The target is a putative Se/S carrier protein-like domain-containing protein from Bacillota.

Target sequence: MEEYGLTTFKSTQFALQGESILKEEKIIFKTIPTPREVSQSCGLALLFGIDDIEEVKNLIEEKRLNIDGLYKYTKENHRAKAEKIL

Starting antibody Fv, heavy chain (HC) and light chain (LC), each numbered sequentially: VH: EVQLQQSGADLVKPGASVKLSCTASGFTFNRYHIHWVKQRPEQGLEWIGRIYPANGLTKYDPKFQGKATITTDTSSNTAYLQLSSLTSEDTAVYYCASPDEDNPEGLAYWGQGTSVTVSS VL: DIQMTQSPASLSASVGETVTITCRASGNVVGVLAWYQQKQGKSPQLLVYSADNLADGVPSRFSGSGSGTQYSLKINSLQPEDFGSYYCQHLFQIPYTFGGGTKLEIK

Co-folded model of the target and the binder:
């Protein structure tokens, strides 16, 4: 079972700002197309380690990230699901 | 120019605690994660945990929960590893390490290591 | 926890030979994988970060490759200073586990 943190954004500009903030805070991430399991049909998402969710959540609460959603993203046996946290 | 200078070797008794230090120079201390790594000959390298000095947040391998405590003193640019309830399995060399500022997907800087020997 | 299976555990080779060391992760580490060289009695030194980027000062005879769960370190035309131990490490999800190591010895 693979578990990840995932943030989605309302615009490419917010995603690019998100990349800059995660780099500044030394949070490792990969930029991916928004997964189908998130109802949003387009855009960029940031994939990061499951253990960084609380740190990312703090950044959102401090208004340093402008996200559309924060998810726990799980993949097992070629199936994936996204559980919304924020 | 980046250097991680570690404290000297320790010989300690079973059941005791030890606190190892890692002093950083040549970079902005509170902007870099500091990792701790254990090395026993038969098991190679084991990641213990890391701290982000900017916010004090720690992450640990679950195997080291309750054994290891990582702290920092930002005024002295020093990270610490405290090991409690020592046993012979804690006999090892302990390294501190840090990623490069721009490339966090590898540990670019390493201290010289601190040898800890636990013997009765 | 993601475990790293590194192979071979030991390897004998002659100067001038080409060798390959592999690491397999038990889960996808998304290319967040480093390779280190450790000479006896010394600290590890970073060779490769992000799976395939050489660290500063590392000779071009070293190369990293791989994605997902499968990664390799290749050393072309071995030199005397290349003998020692090699470790992979993933850094995407805690714990940031190392492979079991590969001891590269002179034949």
């Amino acid at each position: 079972m693979e578990e990840y943190g995932l943030t989605t954004f309302k615009s490419t500009q917010f995603a690019l700002q998100g990349e800059s903030i995660l780099k500044e805070e030394k949070i490792i991430f990969k930029t991916i197309p928004t997964p189908r399991e998130v109802s949003q049909s387009c855009g960029l998402a940031l994939l990061f380690g499951i253990d960084d969710i609380e740190e990312v959540k703090n950044l959102i609460e401090e208004k340093r990230l402008n996200i559309d959603g924060l998810y726990k993203y799980t993949k097992e046996n070629h199936r994936a699901k996204a559980e919304k946290i924020l | 120019e980046v250097q991680l200078q570690q404290s000297g070797a320790d010989l300690v008794k079973p059941g005791a605690s030890v606190k190892l230090s890692c002093t950083a120079s040549g970079f902005t201390f509170n902007r870099y994660h500091i990792h701790w790594v254990k090395q026993r000959p038969e098991q190679g390298l084991e990641w213990i945990g890391r701290i982000y000095p900017a916010n004090g947040l720690t992450k640990y391998d679950p195997k080291f929960q309750g054994k290891a405590t990582i702290t920092t003193d930002t005024s002295s640019n020093t990270a610490y590893l405290q090991l409690s309830s020592l046993t012979s399995e804690d006999t090892a060399v302990y390294y501190c390490a840090s990623p490069d500022e721009d490339n966090p997907e590898g540990l670019a800087y390493w201290g010289q290591g601190t040898s800890v020997t636990v013997s009765s | 926890d993601i475990q790293m299976t590194q192979s071979p555990a030991s390897l004998s080779a002659s100067v001038g030979e080409t060798v390959t060391i592999t690491c397999r992760a038990s889960g996808n580490v998304v290319g967040v994988l480093a390779w280190y060289q450790q000479k006896q009695g010394k600290s590890p030194q970073l060779l490769v970060y992000s799976a395939d980027n050489l660290a500063d000062g590392v000779p071009s005879r070293f190369s990293g490759s791989g994605s997902g769960t499968q990664y390799s370190l290749k050393i072309n035309s071995l030199q005397p200073e290349d003998f020692g131990s090699y470790y992979c490490q993933h850094l995407f999800q805690i714990p940031y586990t190392f492979g079991g190591g590969t001891k590269l010895e002179i034949k």

All structures and binding changes here come from computer prediction, not laboratory measurement.

Are HC K59->R and LC F92->Y worth making? HC K59, in CDR-H2, hydrogen-bonds to target D51's backbone and pairs with D52, while LC F92, in CDR-L3, rests against target Y4, I28, L47, F48 and G49. Probably not; binding is predicted to fall sharply, and the complex cannot be modelled reliably. The added hydroxyl may suit that largely hydrophobic patch poorly, but the bulkier arginine could also be responsible.

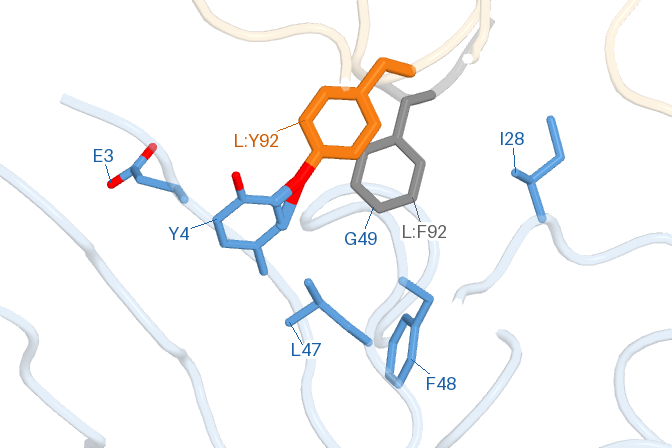
LC F92->Y beside target Y4, I28, L47 and F48, with the old side chain gray, the new orange and the target blue. The close-ups each come from a single predicted structure, whose polar contacts are dashed; the text follows the consensus of the predictions, so the two can differ.

Would LC F92->E and LC I94->R improve the binder? The first site faces that same patch; the second, also in CDR-L3, touches target D51 and hydrogen-bonds to it through the backbone. Probably not; the prediction is far worse, with no dependable binding arrangement. Burying a charge against hydrophobic residues is a plausible cost.

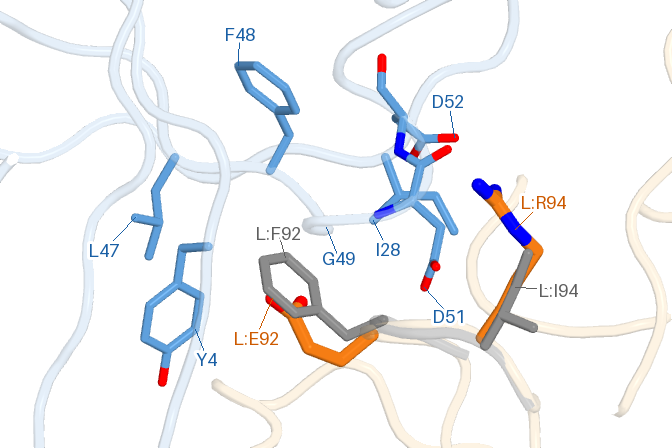
LC F92->E and I94->R, overlaid on the earlier pose, near target Y4, L47, F48 and D51.

How do HC Y52->K and LC I94->V affect the favourability of binding? HC Y52, in CDR-H2, lies against target E25 and K26, and LC I94 against D51. Predicted favourability is essentially unaffected. Lysine hydrogen-bonds to target E25's backbone and forms a salt bridge with E55, perhaps offsetting the lost ring, while valine keeps both D51 contacts.

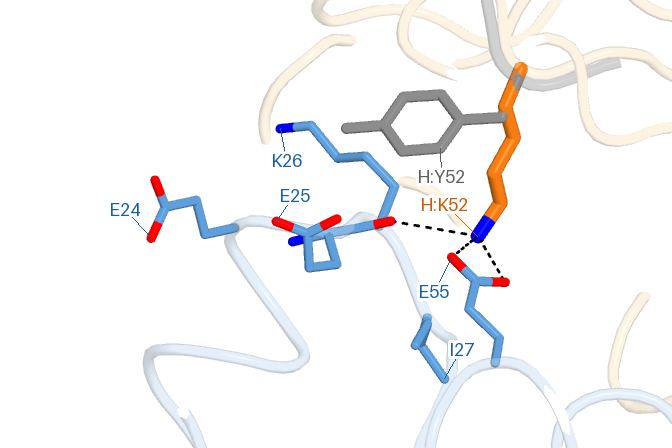
HC Y52->K with target E25, K26 and E55.

Is binding tighter, looser or the same with HC L57->F and LC V32->L? HC L57, in CDR-H2, meets target E55; LC V32, in CDR-L1, meets I28. Much looser, the prediction says. Both contacts survive and leucine also reaches target K30, but HC E105 loses its salt bridge to K30 and LC Q93 leaves G49. The larger side chains may be displacing their neighbours.

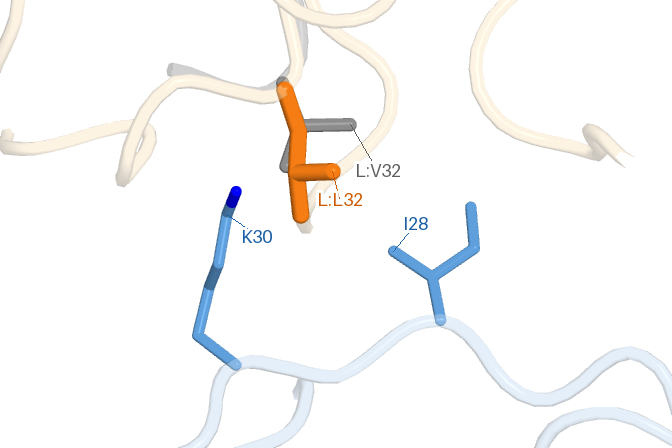
LC V32->L with target I28 and K30.

Are HC H33->D and LC N28->F favourable or unfavourable? HC H33, in CDR-H1, leans on target K26, and LC N28, in CDR-L1, grazes E2 and Y4. Neither; the pair is predicted to be neutral. Aspartate finds no lasting partner, whereas phenylalanine lies against target Y4 and K75 and makes a backbone hydrogen bond to Y4. A loss and a gain may cancel.

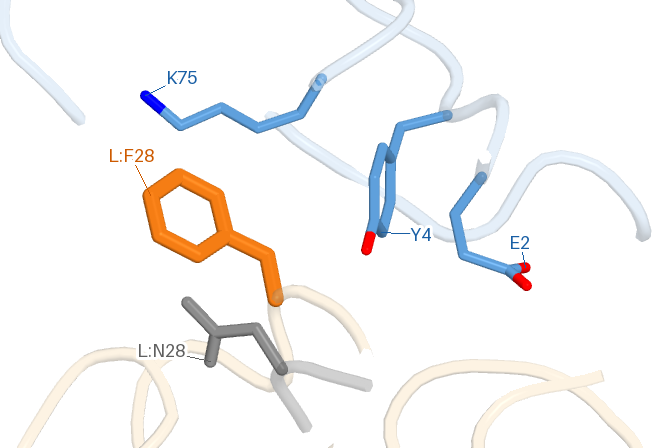
LC N28->F with target E2, Y4 and K75.

Is it worth trying HC E101->L with LC I94->V? HC E101, in CDR-H3, hydrogen-bonds to target K26 through its backbone, and LC I94 contacts D51. Not for binding; no change is expected. Leucine trades that bond for packing against K26, valine holds D51, and HC K59 gains a salt bridge to D51. The glutamate's charge seems dispensable.

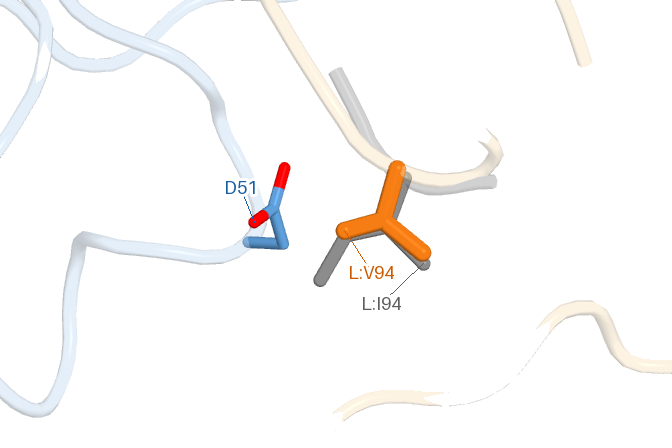
LC I94->V with target D51.

Would LC L91->Y with LC I94->V make a better binder? LC L91, in CDR-L3, only brushes target I28, while LC I94 sits against D51. Probably not; predicted binding looks unchanged. Valine behaves as before, and tyrosine still scarcely reaches I28, so its ring apparently adds little.

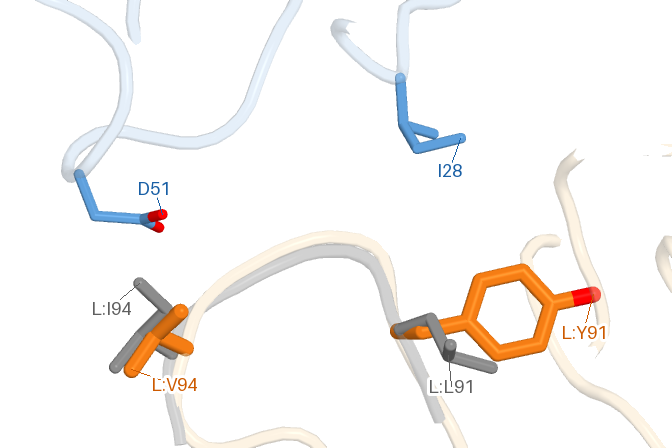
LC L91->Y and I94->V with target I28 and D51.

What happens to the favourability of binding with HC E105->Q and LC V30->T? HC E105, in CDR-H3, touches target I28 and forms a salt bridge with K30, which LC V30 in CDR-L1 also contacts. It drops steeply in the prediction, leaving no trustworthy pose. Both mutations alter K30's surroundings, so the missing charge, the added polarity or both could be responsible.

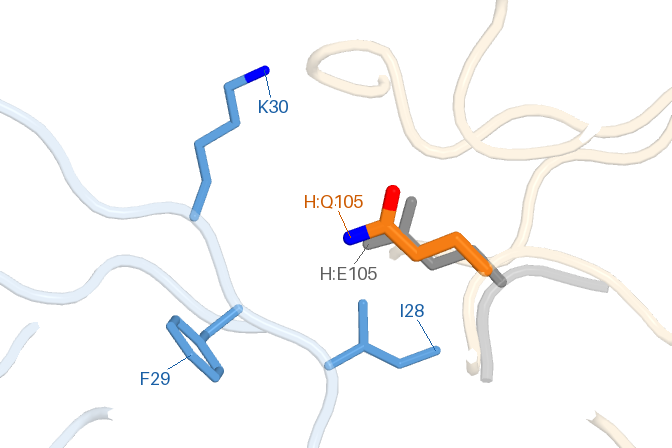
HC E105->Q near target I28, F29 and K30.

What is the verdict on LC F92->V with LC I94->L, at the sites facing the target's hydrophobic patch and D51? Far looser predicted binding, without a reliable placement. Valine may be too short to cover the patch, although leucine's different branching could also matter.

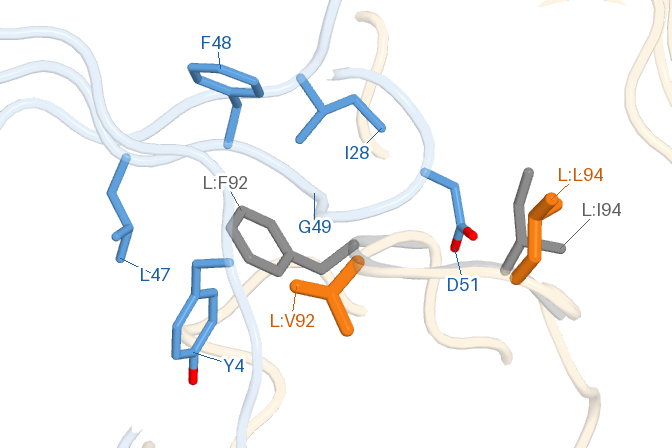
LC F92->V and I94->L near target Y4, L47, F48 and D51.

Do HC Y52->V and LC Q93->R favour binding? HC Y52 covers target E25 and K26; LC Q93, in CDR-L3, hydrogen-bonds to E3's backbone and touches G49. They are predicted to be strongly unfavourable. Arginine forms a salt bridge with target E3, but valine merely grazes E55, and LC F92 loses L47. The new charge pair seemingly cannot repay the lost packing.

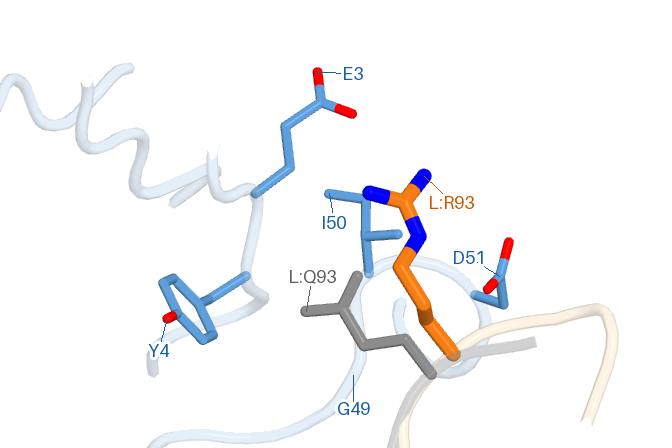
LC Q93->R with target E3, Y4 and G49.

Are HC H33->F and LC L91->P worthwhile? The histidine rests on target K26, and the leucine skims I28. Probably not; a large fall in binding is predicted. Both replacements hardly reach those residues, and despite new contacts elsewhere, LC F92 loses target L47 and LC Q93 loses G49. Proline may distort CDR-L3, or the ring may fit poorly.

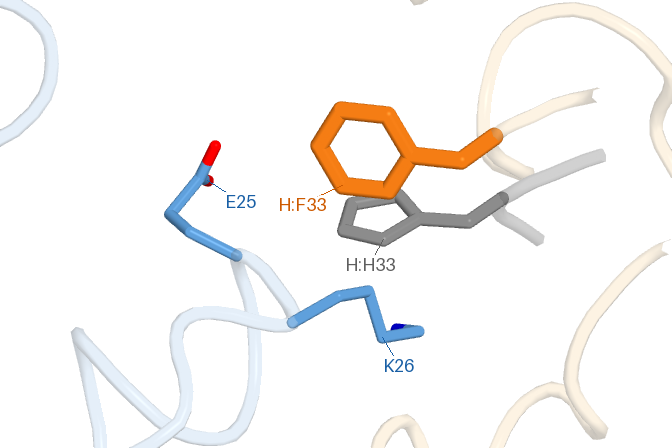
HC H33->F near target E25 and K26.

Would HC H33->I and HC L57->I, at the sites touching target K26 and E55 respectively, improve the binder? Probably, yes; predicted binding improves, and this becomes the working design. Each isoleucine keeps its predecessor's partner, so the contacts do not explain the gain. One or both may fit the hydrocarbon stems of those charged residues more snugly.

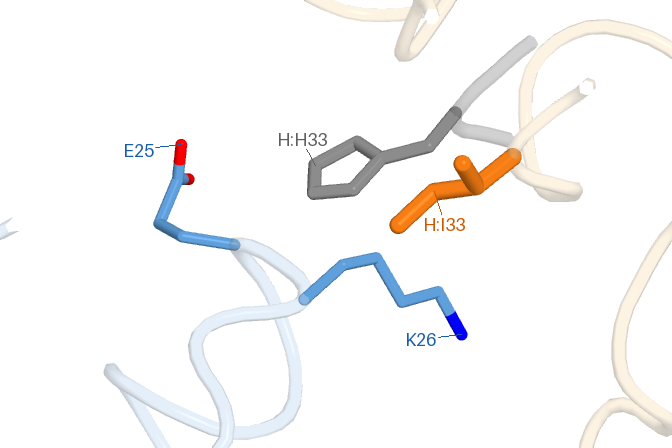
HC H33->I with target E25 and K26.

How does the favourability of binding respond to HC P104->I and LC V30->F? In the working design, HC P104 in CDR-H3 only grazes target I28, and LC V30 touches K30. It goes up in the prediction, and both mutations are carried forward. Isoleucine lies against target K26 and I28, while phenylalanine spans Y4, K30 and L47. HC R50 gains a hydrogen bond to K26's backbone, and LC Q93 switches its backbone partner from target E3 to I50. Broader hydrophobic coverage probably helps, though neither mutation is tested alone.

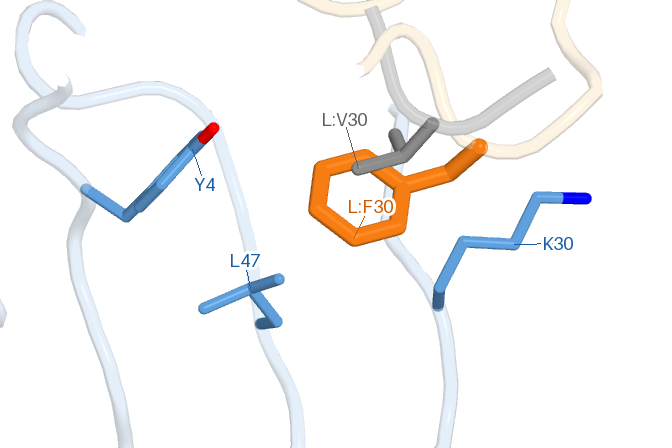
LC V30->F with target Y4, K30 and L47.

Is binding tighter, looser or the same with HC Y52->F and LC F92->M? HC Y52 now hydrogen-bonds to target E24's backbone besides covering E25 and K26, and LC F92 meets Y4, F29, L47 and F48. About the same, as modelled. Phenylalanine keeps E25 and K26 without the hydrogen bond, and methionine keeps Y4 and F48. A long hydrophobic side chain can apparently substitute at LC 92, perhaps helped by new backbone hydrogen bonds nearby.

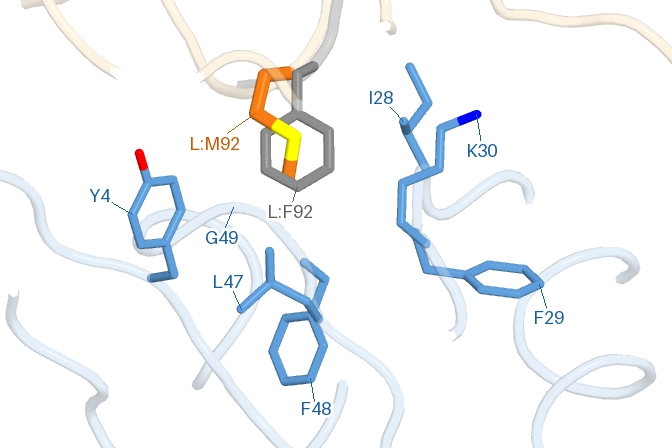
LC F92->M among target Y4, F29, L47 and F48.

Are LC G27->P and LC I94->F favourable or unfavourable? LC G27, in CDR-L1, just reaches target E2, and LC I94 rests on D51. Neither; the prediction is neutral. Proline settles against E2, while phenylalanine only skims D51 and D52, so small gains and losses may balance.

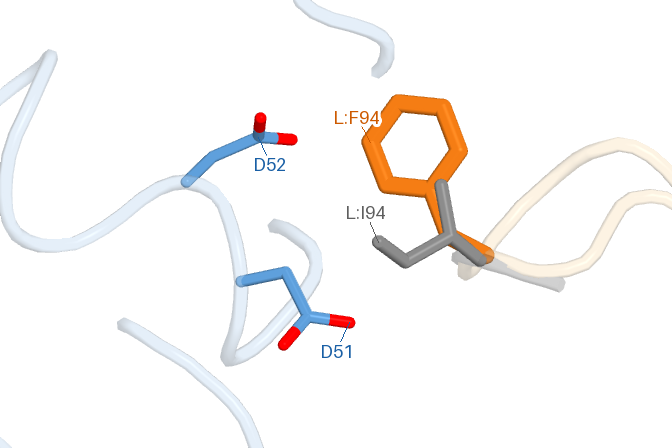
LC I94->F near target D51 and D52.

Is it worth making HC I33->D and LC F92->E, where the old residues contact target K26 and the patch around Y4 and F48? Probably not; binding is predicted to fall heavily, with no credible pose. Aspartate at HC 33 was tolerated in an earlier pairing, whereas both variants with glutamate at LC 92 fare badly, so suspicion falls on the glutamate.

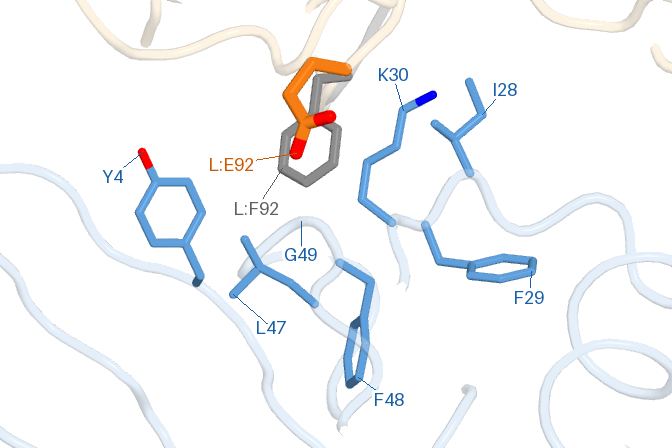
LC F92->E, overlaid on the earlier pose, near target Y4, F29, L47 and F48.

Would HC I33->V and LC I94->V, shortening the side chains against target K26 and D51, make the binder better? Probably not; predicted binding looks unchanged. Both valines keep their partners, and LC V94 makes a backbone hydrogen bond to D51. A compact branched side chain seems sufficient at each site.

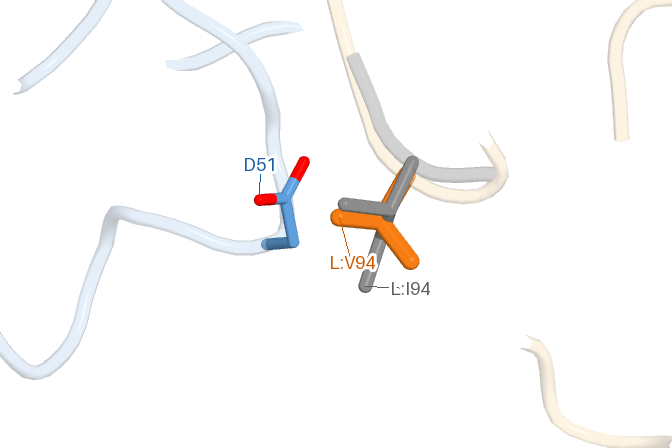
LC I94->V with target D51.

The best design overall carries HC H33->I, HC L57->I, HC P104->I and LC V30->F. It is predicted to bind far better than the start, with a confidently modelled interface.

Final sequence: VH: EVQLQQSGADLVKPGASVKLSCTASGFTFNRYIIHWVKQRPEQGLEWIGRIYPANGITKYDPKFQGKATITTDTSSNTAYLQLSSLTSEDTAVYYCASPDEDNIEGLAYWGQGTSVTVSS VL: DIQMTQSPASLSASVGETVTITCRASGNVFGVLAWYQQKQGKSPQLLVYSADNLADGVPSRFSGSGSGTQYSLKINSLQPEDFGSYYCQHLFQIPYTFGGGTKLEIK

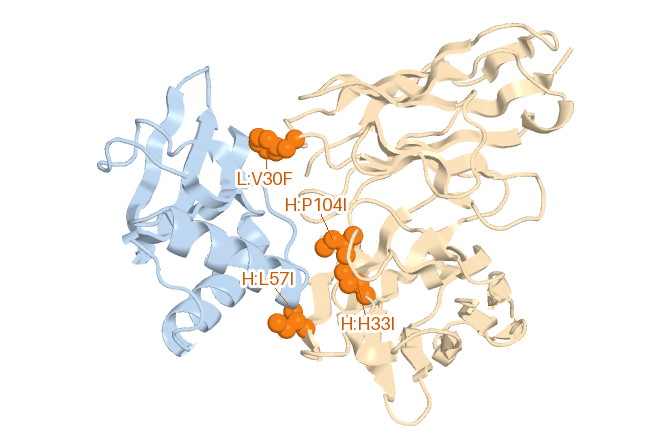
The final complex, target pale blue and binder pale orange, with mutated side chains as orange spheres.

The predictions favor large hydrophobic side chains over target Y4, F29, L47 and F48: phenylalanine at LC 30, and phenylalanine or methionine at LC 92. Around target K26 and I28, they favor isoleucine or valine at HC 33, isoleucine at HC 104 and valine at LC 32. HC 52 suits an aromatic ring or lysine, HC 57 isoleucine, and LC 94 isoleucine or valine. The favored design also keeps HC E105 paired with target K30, HC K59 with D52 and E55, and LC Q93 bonded to the target backbone.

Because every step changes two residues, the cautions are tentative. The predictions argue against charged, hydroxyl-bearing or short side chains at LC 92, removing the charge at HC 105 while making LC 30 polar, enlarging HC 57 and LC 32 together, and pairings that bring valine to HC 52 or proline to LC 91.